Interviewer: This site on the hemin transport protein HemS from Enterobacterales mixes aromatic rings with acidic side chains. How does a nanobody cover greasy surfaces while accommodating the charges beside them?

The target is: MAVSRRSAPSATIWPTGVDNGALAQLLNAAQQAQNEIMIFVSNRGCVQIFTGQIERLLPQNGWLNVFNRRFTLHLIADAIAESWITRKPTKDGIVTSLELFAADGTQIAQLYGQRSEGQPEQTLWREQIAALQTRGIAA

The starting nanobody is: DVQLQASGGGSVQAGGSLRLSCVASQNIDDFVMIGWYRQVPGSQRERVALIFRKAIDYAGSVEGRFTISRDNAKNSIYLQMNNLKPEDSAVYYCRAVLGDSYWGQGTQVTVSS

Designer: Every structure and binding outcome here is computed rather than measured. Each mutant is compared with the template, the best design so far. Numbering runs sequentially along each chain, without an antibody scheme.

Interviewer: Is the nanobody's L98Y mutant worse at binding than the template?

Designer: Yes, it is predicted to be worse. L98 in CDR3 rests against target D104. With tyrosine there is no reliable pose, so the cause is unclear.

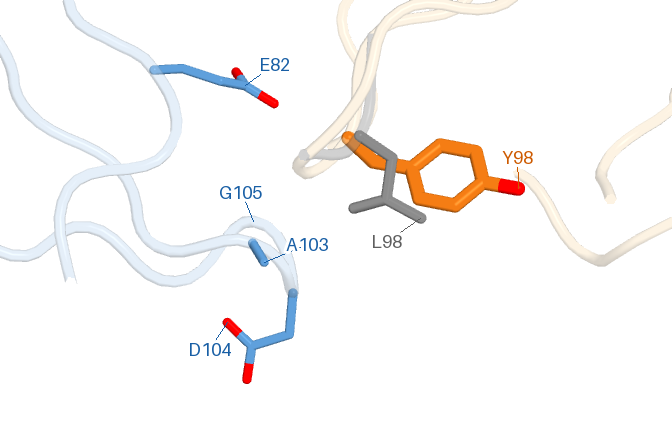
L98Y on the earlier pose near target D104, with the old side chain gray, the new one orange and target residues blue. Throughout, dashed lines are the polar contacts of just the one model drawn; the text counts only contacts that most of the models share.

Interviewer: Briefly: F52Y+L98D+S101D and binding?

Designer: A large predicted loss. Binder F52 in CDR2 touches target P15, W84, T86 and F101, while binder S101 has no steady partner. The mutant cannot be placed confidently. Aspartate at 98 might repel target D104, but no substitution is isolated.

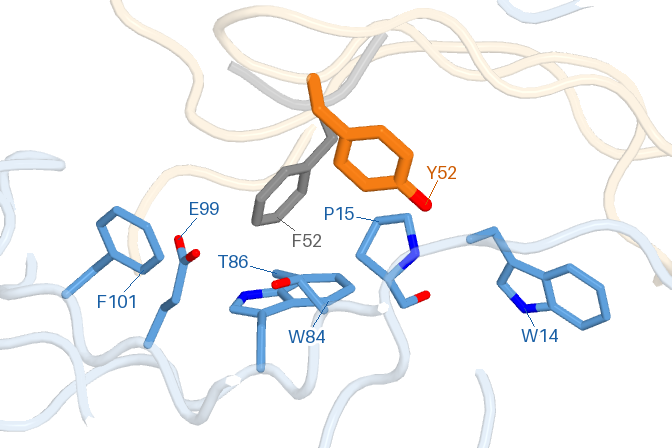
F52Y on the earlier pose, among target P15, W84, T86 and F101.

Interviewer: Is it correct to say that V97R outperforms the template?

Designer: No, it is predicted to underperform badly. Binder V97 sits against target E82 and W84, and arginine leaves the pose uncertain. Despite the nearby acid, it may be too long.

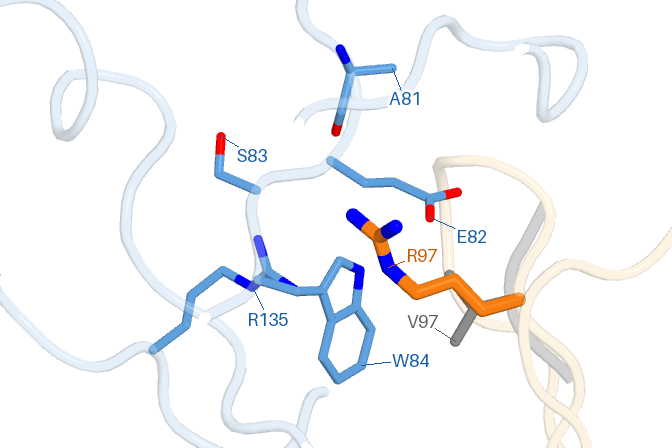
V97R on the earlier pose, beside target E82 and W84.

Interviewer: Your verdict on D57V: a help, a hindrance, or neither?

Designer: A big predicted help, and it becomes the template. Both side chains contact target W14, but valine plausibly suits the ring better, covering it without the cost of stripping water from a charge. Binder R95 also gains a hydrogen bond to the backbone of target A139.

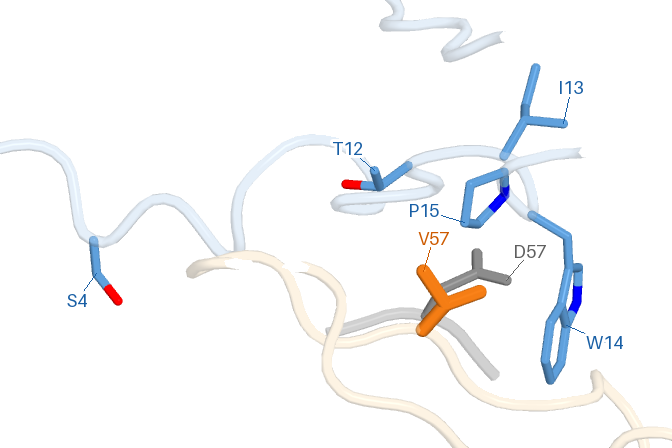
D57V beside target W14 and P15.

Interviewer: Is the effect of F52M on affinity positive, negative, or null?

Designer: Strongly negative, as modelled. Methionine still touches target P15, W84, T86 and F101, so the contacts alone don't explain it. A rigid, flat ring may fit there better than a flexible chain.

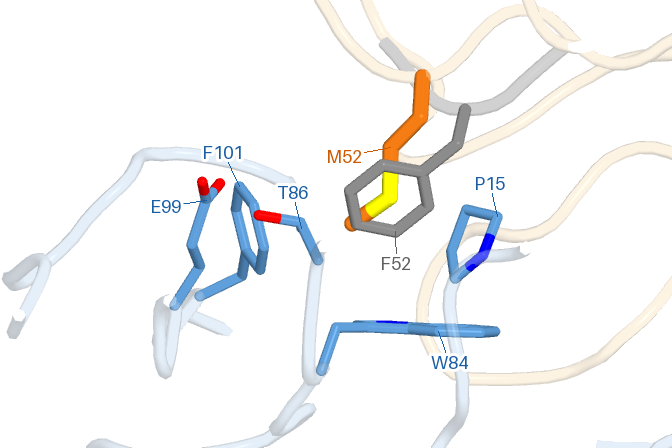
F52M among target P15, W84, T86 and F101.

Interviewer: Real talk, is L50F+G99S+S101L bad news?

Designer: Yes, predicted binding suffers greatly. In the template, L50 meets target W14 and P15, the G99 backbone hydrogen-bonds to target E82, and S101 grazes target A139. No dependable pose emerges. All three residues grow, so crowding is possible.

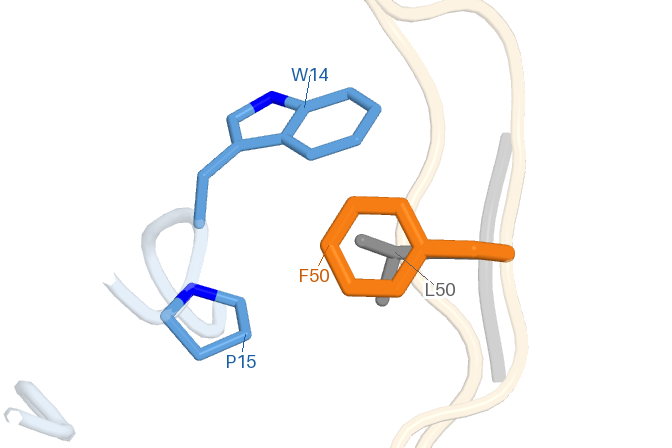
L50F on the earlier pose, beside target W14 and P15.

Interviewer: Does L98M+G99L+S101E bind worse than the template?

Designer: Yes, far worse in the prediction. These CDR3 positions ordinarily meet target D104, E82 and, faintly, A139, but the mutant's placement is unresolved. Losing glycine may restrict the loop's shape, though the other substitutions could matter as much.

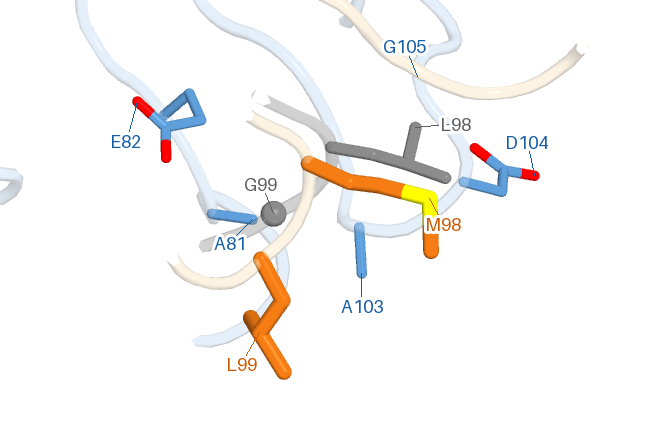
L98M and G99L near target E82, A103 and D104.

Interviewer: In brief, what does D30N+R95Y+L98W do to binding?

Designer: It is expected to impair it severely. Binder position 30 still skims target D104 and G105, and W98 keeps the D104 contact while adding a hydrogen bond to its backbone. Binder Y95 leans on target A138, replacing arginine's hydrogen bonds to the target backbone at I137 and A139. That loss may outweigh the gain.

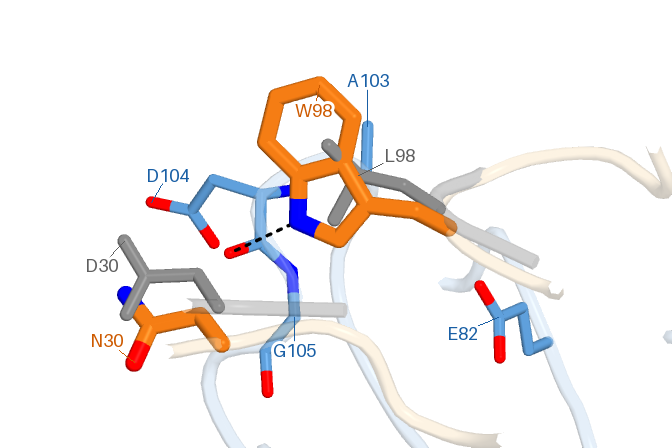
L98W and D30N near target D104 and G105.

Interviewer: Is it fair to say V97L beats the template?

Designer: No, it is predicted to underperform. Leucine keeps valine's contacts with target E82 and W84, but binder V32 trades target E82 for G105, and binder G99 loses its hydrogen bond to E82. The extra carbon seems to nudge its neighbours.

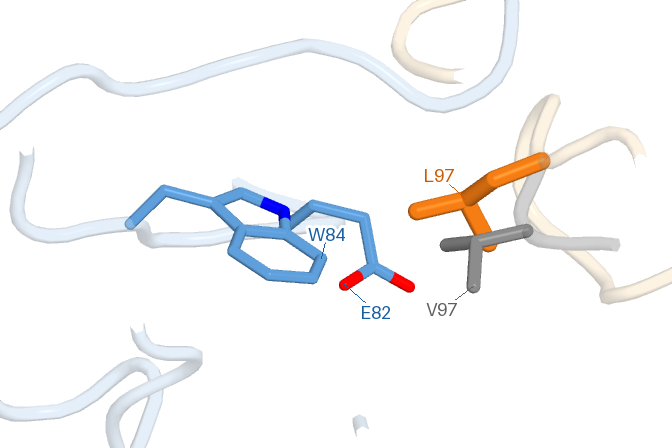
V97L beside target E82 and W84.

Interviewer: Is L50F+R53T+L98R a help, a hindrance, or neither?

Designer: A major hindrance, as computed. Binder F50 still meets target W14 and P15. Binder T53 retains target F101 but lacks arginine's hydrogen bond to the G105 backbone. Binder R98 leaves target D104 and bonds through its own backbone to E82, while binder R95 loses its bond to target A139. Any of these could contribute.

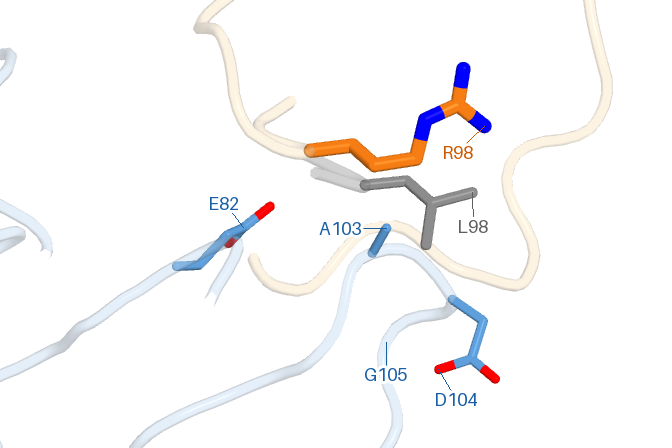
L98R near target E82 and D104.

Interviewer: Is L50I+R53E+L98N positive, negative, or null for affinity?

Designer: Very negative in the prediction. The original residues cover target W14, P15, F101 and D104, and their replacements yield no trustworthy pose. Reversing the charge at 53 near target E99 is one plausible cause.

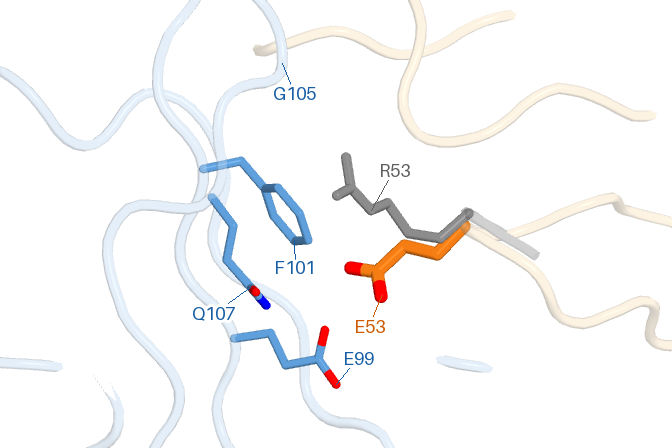
R53E on the earlier pose, near target E99, F101 and G105.

Interviewer: Frankly, is V32I+V57D+L98D bad news?

Designer: Yes, modelled binding falls steeply. The template's V32 touches target E82 and F101, its V57 target W14, and its L98 target D104. The mutant has no settled pose. Restoring aspartate at 57 probably hurts, given what removing it achieves.

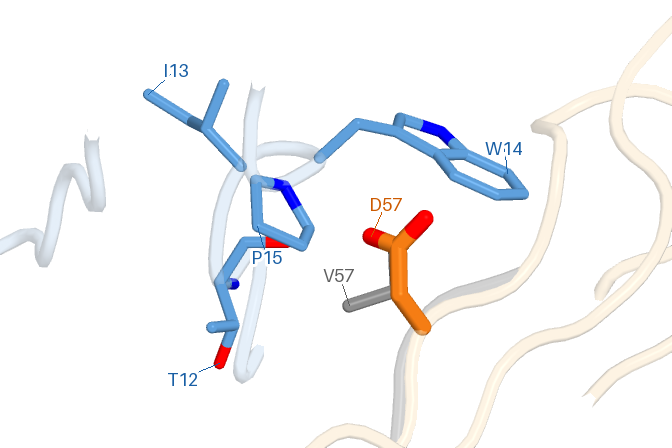
V57D on the earlier pose, beside target W14 and P15.

Interviewer: Is V32E worse at binding than the template?

Designer: Yes, it is predicted to be much worse. The nanobody adopts a different pose, with position 32 leaving target E82 and F101 and just brushing target N28. A carboxylate is presumably unwelcome between an acid and a ring.

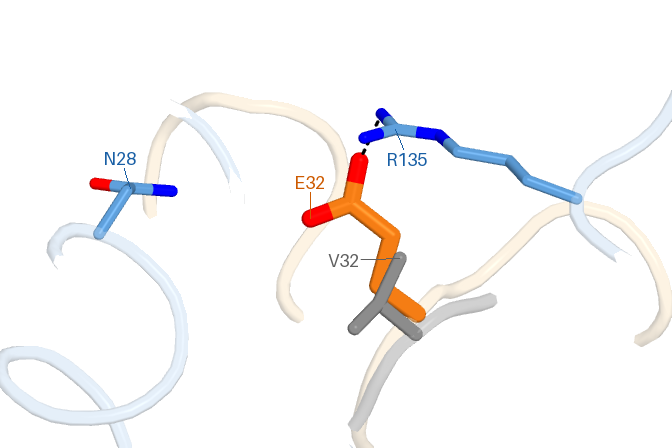
V32E near target N28 and R135, with the old binder laid onto the new pose.

Interviewer: Briefly: F52W+Y58R+L98F and binding?

Designer: A sharp predicted decline. Binder F52 normally fills the patch around target W84, Y58 lightly touches target W14, and L98 meets target D104. Larger rings at 52 and 98 may not fit, but without a reliable pose that is conjecture.

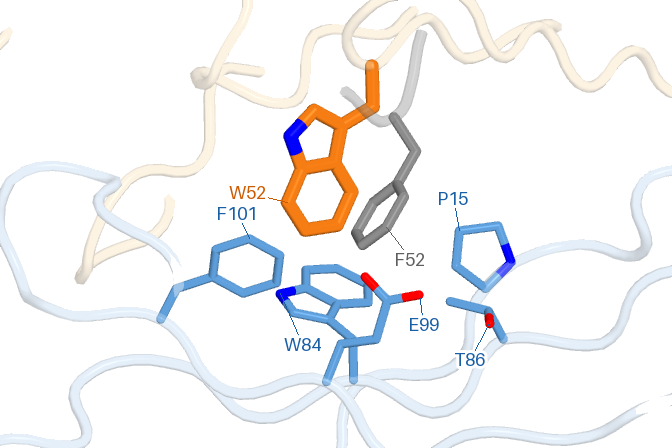
F52W on the earlier pose, among target P15, W84 and F101.

Interviewer: Would you say F52V+R53L+L98Y outperforms the template?

Designer: No, it is computed to fall far short. It removes the ring facing target W84 and the arginine bonding to target G105, and includes L98Y, already unfavorable alone. Where this mutant would sit is unclear.

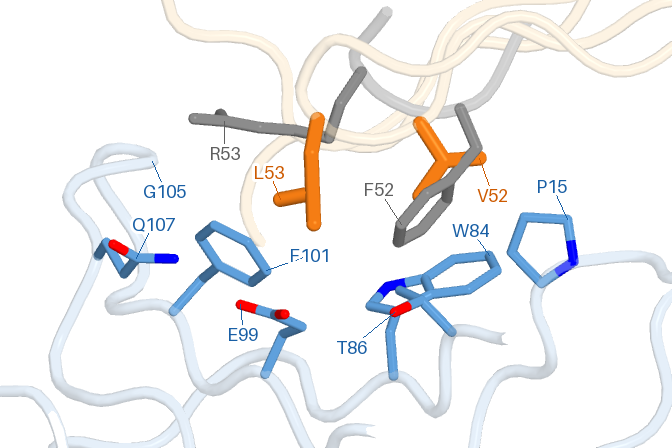
F52V and R53L near target W84, E99, F101 and G105.

Interviewer: What is your verdict on D29S+V32I+V57D: help, hindrance, or neither?

Designer: A large predicted hindrance, with no convincing pose. Binder D29 has no stable contact to lose. Isoleucine might crowd target E82 and F101, but returning aspartate to target W14 is the better-supported suspect.

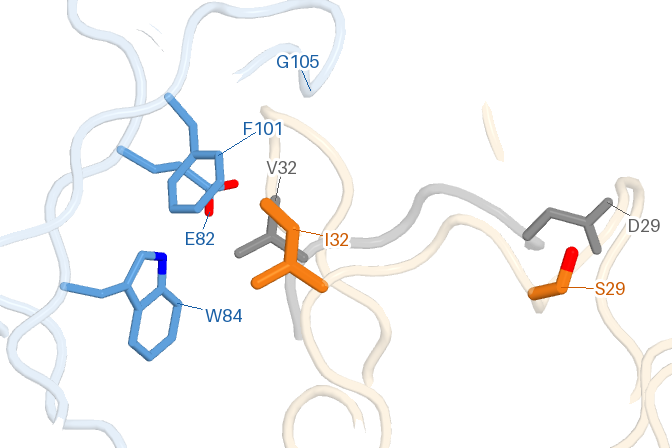
V32I and D29S with target E82, W84 and F101.

Interviewer: Is the effect of F52Y+A59D+L98I positive, negative, or null?

Designer: Positive for predicted affinity, so this becomes the template. Binder Y52 keeps phenylalanine's contacts and adds a hydrogen bond to target E99. Binder D59 rests on target W14, which alanine only grazes, and I98 retains target D104. Binder V32 and G99 lose their links to target E82. The new hydroxyl is an appealing explanation, but it isn't isolated, and F52Y also appears in an earlier losing combination.

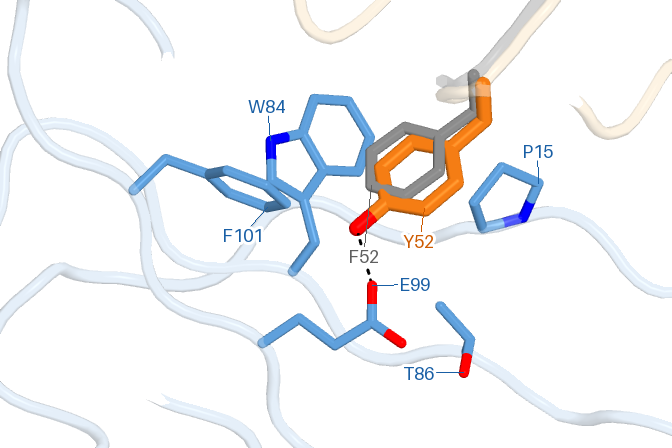
F52Y among target P15, W84, T86, E99 and F101.

Interviewer: Plainly, is Y52M+R53Y+V97I bad news?

Designer: Yes, expected binding drops heavily. The template holds target E99 through a Y52 hydrogen bond and an R53 salt bridge. This mutant replaces both residues, enlarges the valine against target E82 and W84, and cannot be positioned reliably. Losing that grip on E99 likely contributes.

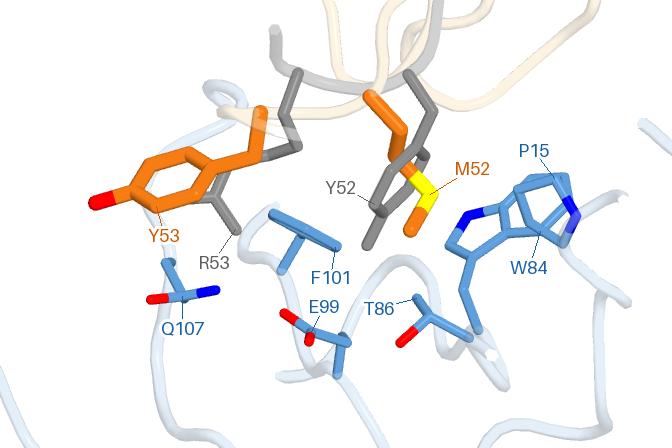
Y52M and R53Y near target W84, E99 and F101.

Interviewer: Which design comes out best overall?

Designer: The one carrying F52Y+D57V+A59D+L98I. It is predicted to bind far better than the start, with a confidently modelled interface.

Its sequence is: DVQLQASGGGSVQAGGSLRLSCVASQNIDDFVMIGWYRQVPGSQRERVALIYRKAIVYDGSVEGRFTISRDNAKNSIYLQMNNLKPEDSAVYYCRAVIGDSYWGQGTQVTVSS

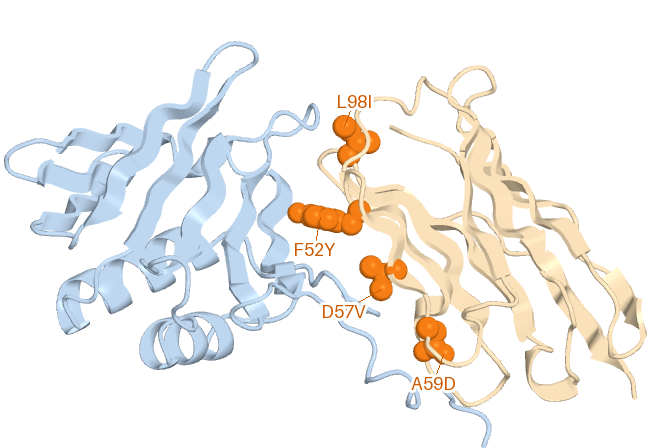
The final complex, with the target pale blue, the binder pale orange and the substituted side chains as orange spheres.

Interviewer: So what does this target want from a binder?

Designer: The predictions favor hydrophobic cover for its rings, with polar partners alongside. In CDR2, that means valine at 57 against target W14, the clearest single gain, with binder R47, L50 and D59 sharing that ring. Position 52 favors phenylalanine or tyrosine across target P15, W84, T86 and F101, and binder Y52 and R53 together engage target E99.

Compact valines suit binder positions 32 and 97 beside target W84, and leucine or isoleucine suits 98. Backbone hydrogen bonds complete the interface, from binder Y58 and G60 to target T12 and from binder G99 to target A103.

The predictions argue against acids at 32 or 57, methionine at 52, longer side chains at 97 and tyrosine at 98. Keeping binder L50, R53 and G99 also looks prudent, though that evidence comes only from combined substitutions.